# Mutating a nanobody against a BamD-like domain

The target is an outer membrane lipoprotein BamD-like domain-containing protein from Planctomycetota.

Target sequence: MVLEKHDYKTSSTKLKSVVDKYPKSGIAPEAQYWLGVSEYKATHNVDALLNAWRKIMNDYPNSIWADKVSFAF

Starting nanobody, numbered sequentially rather than by an antibody scheme: QVQLVESGGGLVQVGGSLRLSCVVSGSDFSLYFVGWYRQAPGKRREMVADIISSDRIEYAGSVKGRFTISRDNAKKTSYLQMNNVKPEDTGVYYCRLIRRGDYWGQGTQVTVSS

Here is the predicted structure of the unmutated complex.
């Protein structure tokens, strides 16, 4: 799945579906990252962002996406 | 101890420009998640501009094309350049940092007058 700037505006539902259905896929960490961004843009609630990104740290600790969000933790 | 200090607020005429600065102290780290928020009288605090990660910048629709957020990691400073200001830009402007915590500055008043 190609995640472009416009795709995260599409729906957090689509991004959540990717993570739920394909949690071991190579794209799952990236999908979880953009899910966090999408939830933040919808609510401007930093807890929504951090909750989504903490799942990256927990479920995909060796991914480059974990490195990208580690500053928050 | 992380502290955020805003400066650059004040009185500005409609159509004018103003540059806000937010200096972060008490940390050696780069600024990854920095933002500017504002609160007008009688309204909720709203996002104006964010740098969400090393490479993503977002703007509120009402300021897009007029305001620019930037940062200087060496100086630990975030900037909000406000151009073509309008009366609705009046309010208290707060900088925000996410860095192992959620930190806010004290706010700086911006007043747009005709």
């Amino acid at each position: 799945m190609v995640l472009e700037k416009h795709d995260y505006k599409t729906s957090s539902t689509k991004l959540k579906s990717v993570v739920d259905k394909y949690p071991k896929s190579g794209i799952a960490p990236e999908a979880q990252y953009w899910l966090g961004v999408s939830e933040y843009k919808a609510t401007h609630n930093v807890d929504a962002l951090l909750n989504a990104w903490r799942k990256i740290m927990n479920d995909y600790p060796n991914s480059i996406w974990a490195d990208k969000v580690s500053f928050a933790f | 101890q992380v502290q955020l200090v805003e400066s650059g607020g004040g009185l500005v005429q409609v159509g004018g420009s103003l540059r806000l600065s937010c200096v972060v102290s008490g940390s050696d780290f780069s600024l990854y998640f920095v933002g500017w928020y504002r609160q007008a009288p009688g309204k909720r605090r709203e996002m104006v501009a964010d740098i969400i990660s090393s490479d993503r910048i977002e703007y509120a629709g009402s300021v897009k094309g007029r305001f620019t957020i930037s940062r200087d990691n060496a100086k630990k400073t975030s900037y909000l350049q406000m151009n073509n200001v309008k009366p609705e830009d009046t309010g208290v402007y707060y900088c925000r940092l996410i860095r192992r915590g959620d930190y806010w500055g004290q706010g700086t008043q911006v007043t747009v007058s005709s």

All structures and binding changes described here are computed predictions, not measurements.

## Step 1: F33T and I52T

The binder is changed by F33T in CDR1 and I52T in CDR2, and predicted binding is impaired. Both mutations replace a hydrophobic side chain with a smaller, more polar one. Neither design can be placed reliably on the target, so contacts cannot explain the loss. The starting sequence remains the working design.

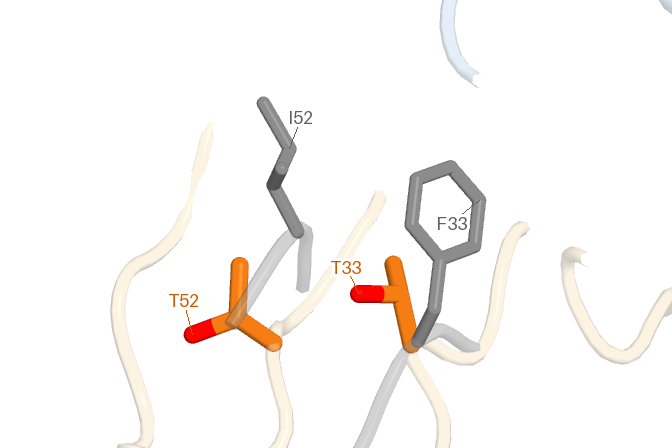
F33T and I52T, with the old binder laid onto the new pose, old side chains gray and new ones orange; no target residue (blue in these close-ups) is near enough to draw. Each close-up shows one of several predicted models, with close polar atoms joined by dashes; the text goes by what most predictions agree on, which may be fewer bonds.

## Step 2: R56I

Swapped into the working design, R56I in CDR2 leaves predicted binding about the same. A positive charge gives way to a branched hydrocarbon, but the binding mode stays uncertain. The mutation is not kept.

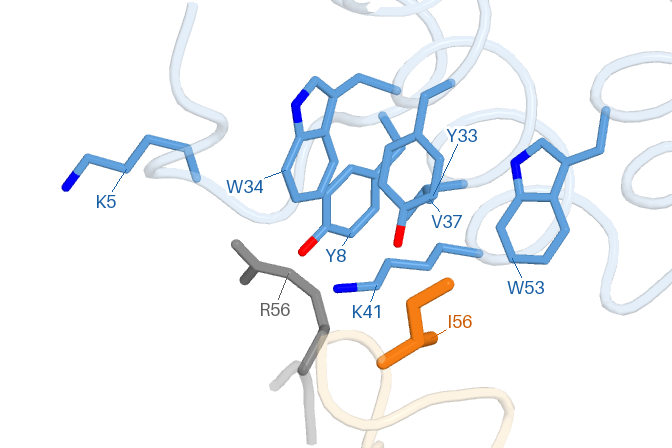
R56I, with target residues including Y33, W34, V37 and K41.

## Step 3: R96K

The R96K variant probably binds less strongly. Lysine preserves the charge at this CDR3 position while offering fewer hydrogen-bond donors. With no dependable model of either complex, the cause is unknown, and R96 stays.

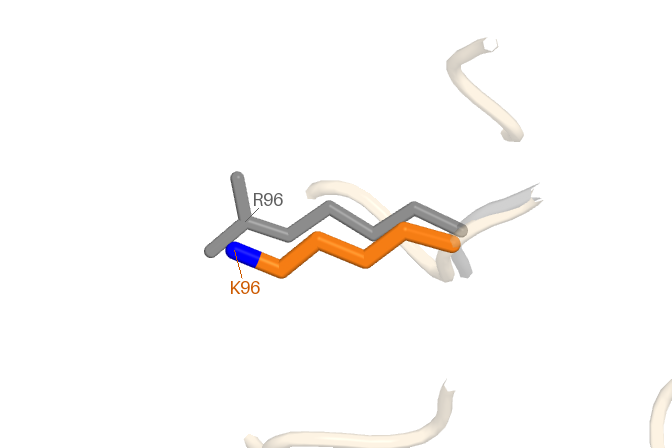
R96K, with the old binder laid onto the new pose and no target residue in range.

## Step 4: F33V and D50G

Combining F33V with D50G in CDR2 lowers predicted binding. The binder loses an aromatic ring and a carboxylate, but its placement is still unresolved and neither loss can be singled out. Both mutations are dropped.

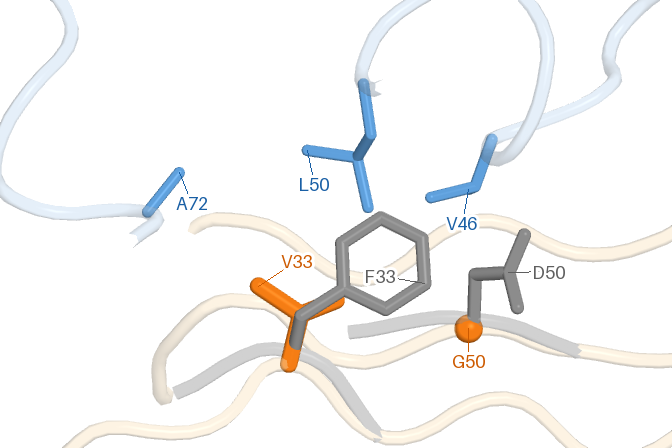
F33V and D50G, with the old binder laid onto the new pose, beside target V46, L50 and A72.

## Step 5: I98D

Introducing I98D in CDR3 is predicted to impair binding. An acid replaces a hydrophobic side chain, although there are no trustworthy contacts to show why this matters. I98 is retained.

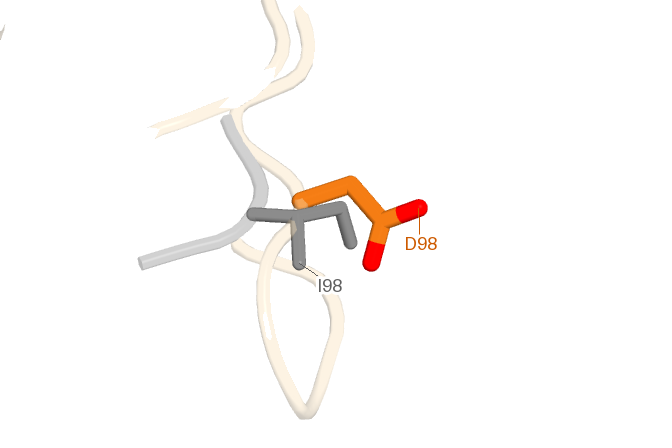
I98D, with the old binder laid onto the new pose and no target residue close by.

## Step 6: R100L and D102N

The variant carrying R100L and D102N is expected to bind less strongly. The pair removes two opposite charges from CDR3. Again the models settle on no clear interface that could explain the result, and the starting sequence stands.

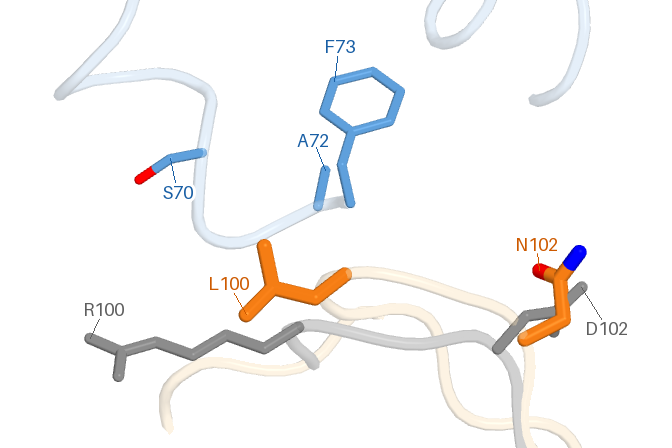
R100L and D102N, with the old binder laid onto the new pose, near target S70, A72 and F73.

## Step 7: S53L

The binder is changed by S53L in CDR2, and predicted binding is enhanced. The nanobody now takes up a defined position, with L53 resting against target Y33, K68 and F71. Two aromatic rings and the hydrocarbon stem of a lysine make a good setting for a nonpolar side chain. Leucine plausibly supplies an anchor that the small, polar serine could not. S53L enters the working design.

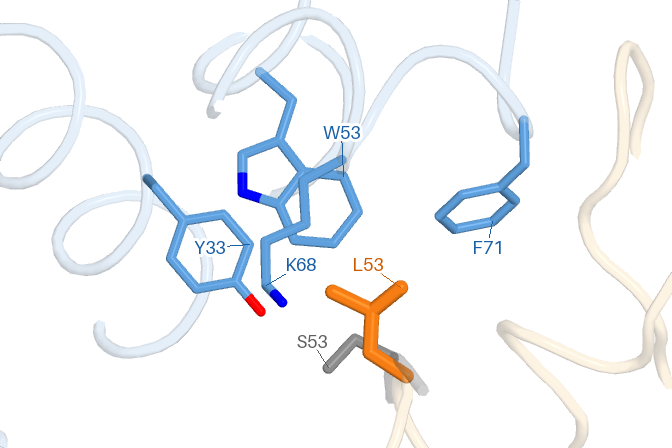
S53L, among target Y33, W53, K68 and F71.

## Step 8: L53Y and R56S

Swapped in together, L53Y and R56S boost predicted binding. Binder Y53 gives up leucine's contact with target Y33, but still lies against K68 and F71 and adds a hydrogen bond to the K68 backbone. Binder R56 lay against target W34 and V37, whereas S56 hydrogen-bonds to target K41.

Unmutated residues respond too. Binder F33 loses touch with target V46, while binder D55 gains a hydrogen bond to target Y33, packing against W34 and a salt bridge with K68. Removing the long arginine may give D55 room beside W34, but the credit cannot be divided between the mutations. Both are carried forward.

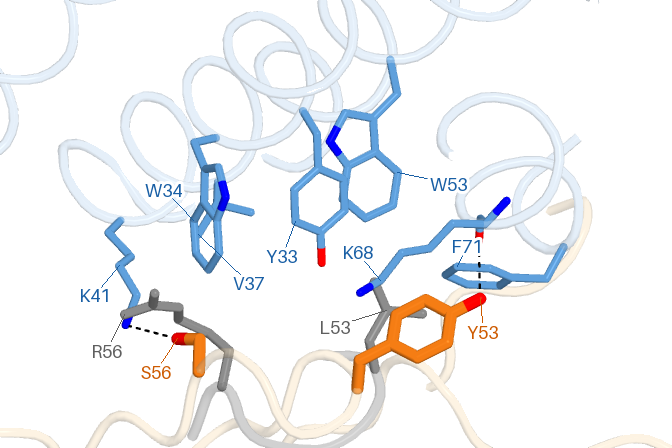
L53Y and R56S, with target Y33, W34, V37, K41, K68 and F71.

## Step 9: D50M

The D50M variant probably binds far less strongly. In the working design, binder D50 sits against target Y40 and hydrogen-bonds to it. With methionine, the complex no longer has a reliable arrangement. A longer, largely nonpolar side chain is a poor partner for a tyrosine hydroxyl, which suggests that this bond helps hold the binder in place. D50 stays.

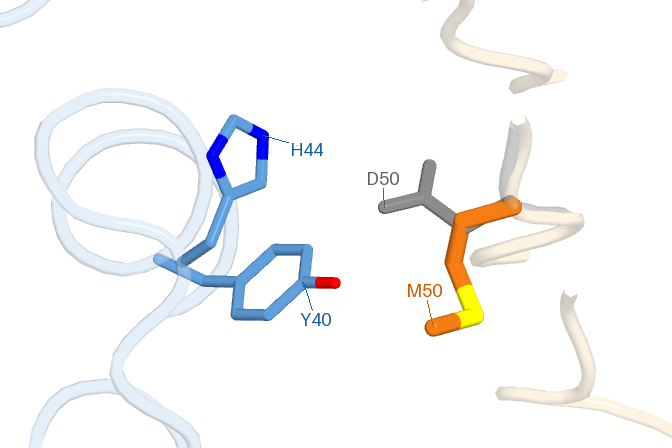
D50M, with the variant laid onto the earlier design's pose, beside target Y40 and H44.

## Step 10: D50L and D55V

Pairing D50L with D55V sharply impairs predicted binding, and the binder's placement again becomes uncertain. These hydrocarbon side chains cannot reproduce the hydrogen bond from D50 to target Y40, or the bonds from D55 to target Y33 and K68. Since replacing D50 alone was already very costly, the pair says little about D55 itself. Neither mutation is kept.

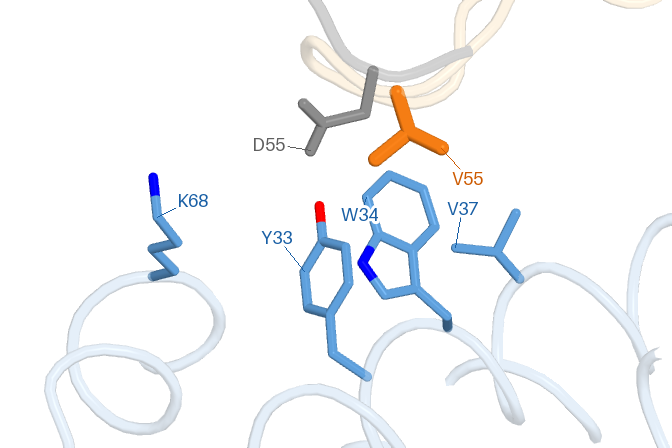
D55V, with target Y33, W34, V37 and K68.

## Step 11: D55N

On its own, D55N weakens predicted binding. Asparagine is almost the same size as aspartate but carries no charge. The salt bridge with target K68 and the hydrogen bond to target Y33 both disappear, leaving only a glancing contact with W34. Shape alone therefore seems insufficient here, and D55 is retained.

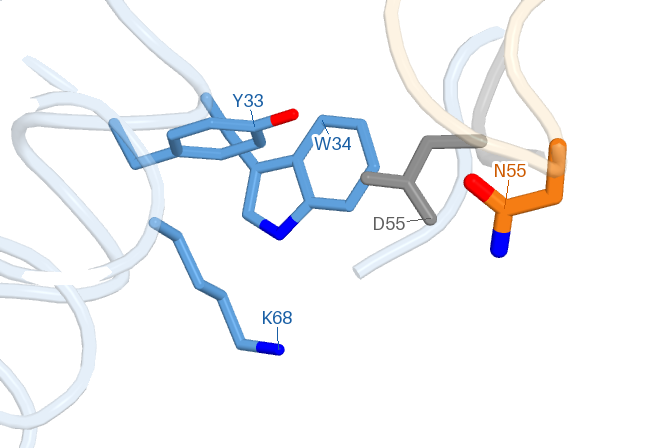
D55N, beside target Y33, W34 and K68.

## Step 12: Y32L and D55T

The variant with Y32L in CDR1 and D55T is expected to bind less strongly. Binder L32 packs against target F71, as the tyrosine did. T55, however, only grazes target Y33 and W34, with no hydrogen bond or salt bridge. The resemblance to D55N points toward the missing carboxylate, though Y32L may contribute. The working design is unchanged.

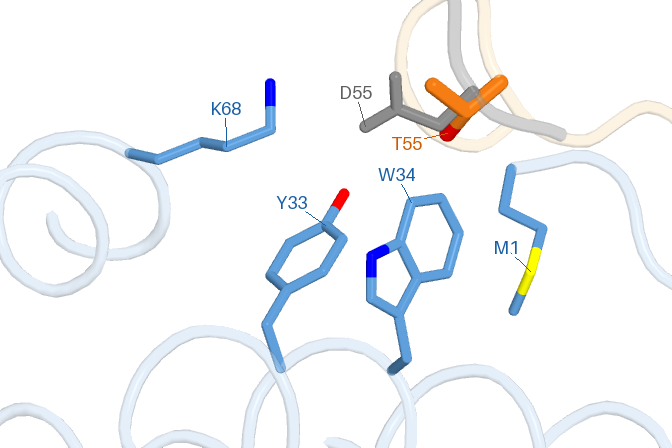
D55T, with target M1, Y33, W34 and K68.

## Step 13: E58R

The binder is changed by E58R in CDR2, and a large loss of predicted binding follows. Binder E58 lies against target K41 and H44 and hydrogen-bonds to the histidine. With arginine, no convincing binding mode remains. Bringing a longer, positive side chain next to K41 likely causes repulsion and disturbs the bond to H44. E58 stays.

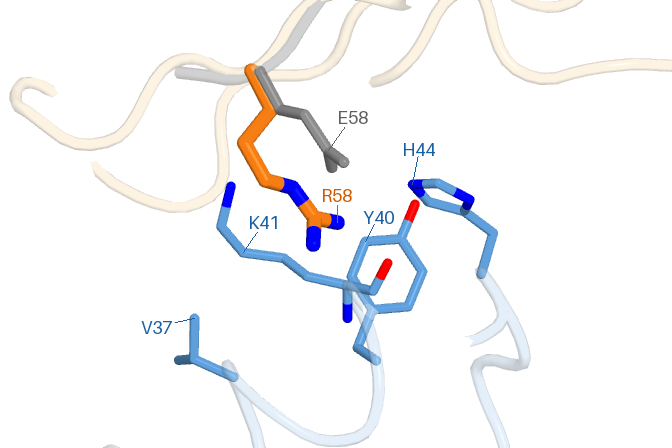
E58R, with the variant laid onto the earlier design's pose, near target V37, Y40, K41 and H44.

## Step 14: Y32N

Swapped into the working design, Y32N boosts predicted binding. Binder N32 still touches target F71, so that contact does not need an aromatic ring. The new contact appears elsewhere, between binder I52 and target V37. The smaller side chain may let the loops settle closer, although the contacts do not establish this. Y32N is carried forward.

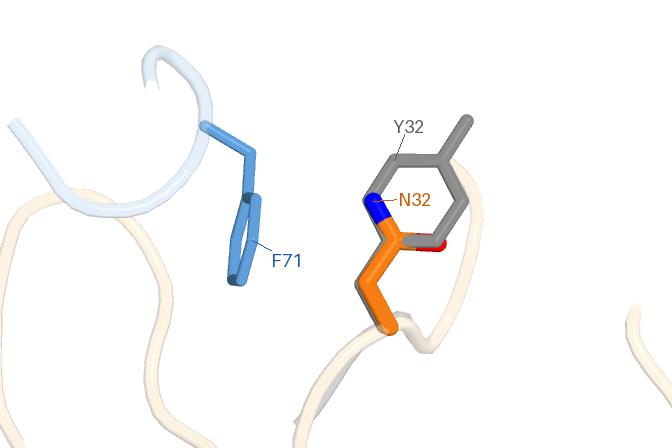
Y32N, beside target F71.

## Step 15: S56F and I98W

The variant with S56F and I98W probably binds far less strongly. Binder F56 packs against target V37 and K41 but lacks serine's hydrogen bond to K41. Binder W98 keeps isoleucine's contact with target V46 and also reaches target L50 and A72.

Meanwhile, binder I52 loses target V37, and binder R100 loses its backbone hydrogen bond with target A72. The added bulk may push neighboring parts of the interface apart, so that touching more residues gives a poorer fit. Neither mutation can be blamed alone, and both are dropped.

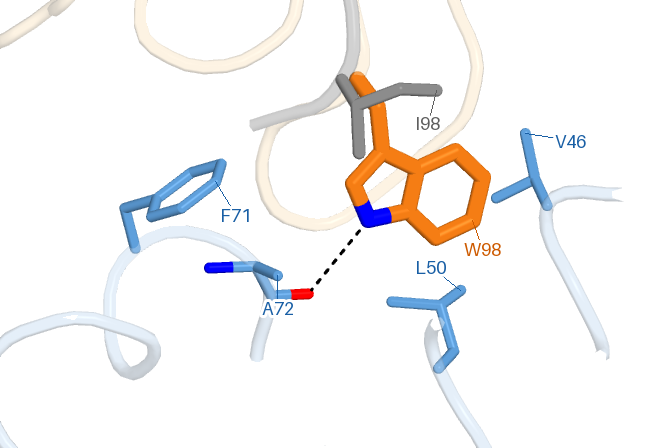
I98W, with target V46, L50, F71 and A72.

## Step 16: D55K

Introducing D55K greatly reduces predicted binding. Where binder D55 engages target Y33, W34 and K68, lysine makes no persistent contact. Reversing the charge probably turns the attraction to K68 into repulsion, consistent with a larger penalty than for neutral asparagine. D55 is retained.

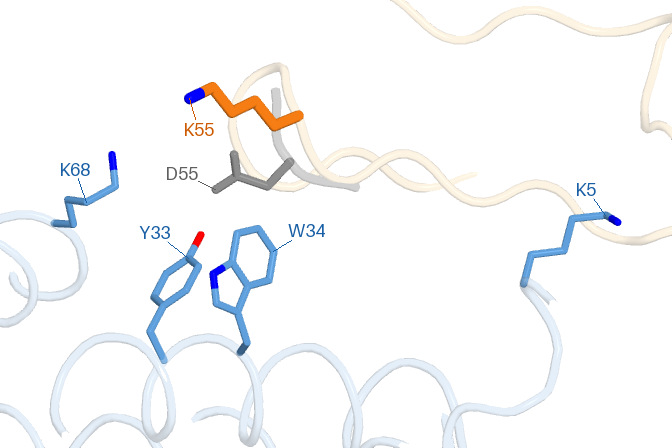
D55K, with target K5, Y33, W34 and K68.

## The resulting design

The best design is the one from step 14, which differs from the start by Y32N, S53Y and R56S. It has a confidently modelled interface and is predicted to bind far better than the starting nanobody.

Final sequence: QVQLVESGGGLVQVGGSLRLSCVVSGSDFSLNFVGWYRQAPGKRREMVADIIYSDSIEYAGSVKGRFTISRDNAKKTSYLQMNNVKPEDTGVYYCRLIRRGDYWGQGTQVTVSS

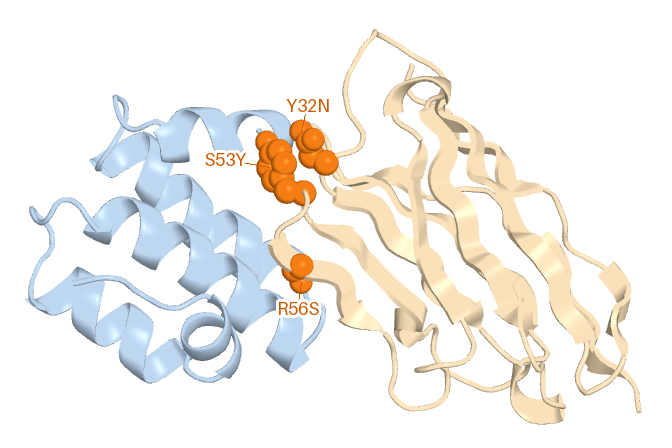
The whole final complex, with the target pale blue, the binder pale orange and the side chains that differ from the start as orange spheres.

## What this target wants from a binder

The predictions favor an interface carried mainly by CDR2, on a mostly helical face of the target. Binder position 53 wants a sizeable side chain against target K68 and F71: leucine serves, and tyrosine can also bond to the backbone. Three binder acids supply polar anchors, with D50 meeting target Y40, D55 meeting target Y33 and K68, and E58 meeting target H44 beside K41. Small polar residues are favored at binder 32, against target F71, and at binder 56, bonded to target K41, though S56 was introduced only alongside Y53.

Nonpolar packing surrounds these anchors. Binder F33 covers target Y40, L49 and F71, binder I52 meets target V37, Y40 and W53, and binder I98 touches target V46. Binder R100 pairs its backbone with target F71 and A72 and rests on F73. From the framework, binder Y37 hydrogen-bonds to target Y40 and M47 lies against target H44.

The predictions argue against a hydrophobic residue at binder position 50, removal of the charge at 55, positive charges at 55 or 58, and large aromatics at 56 and 98 together.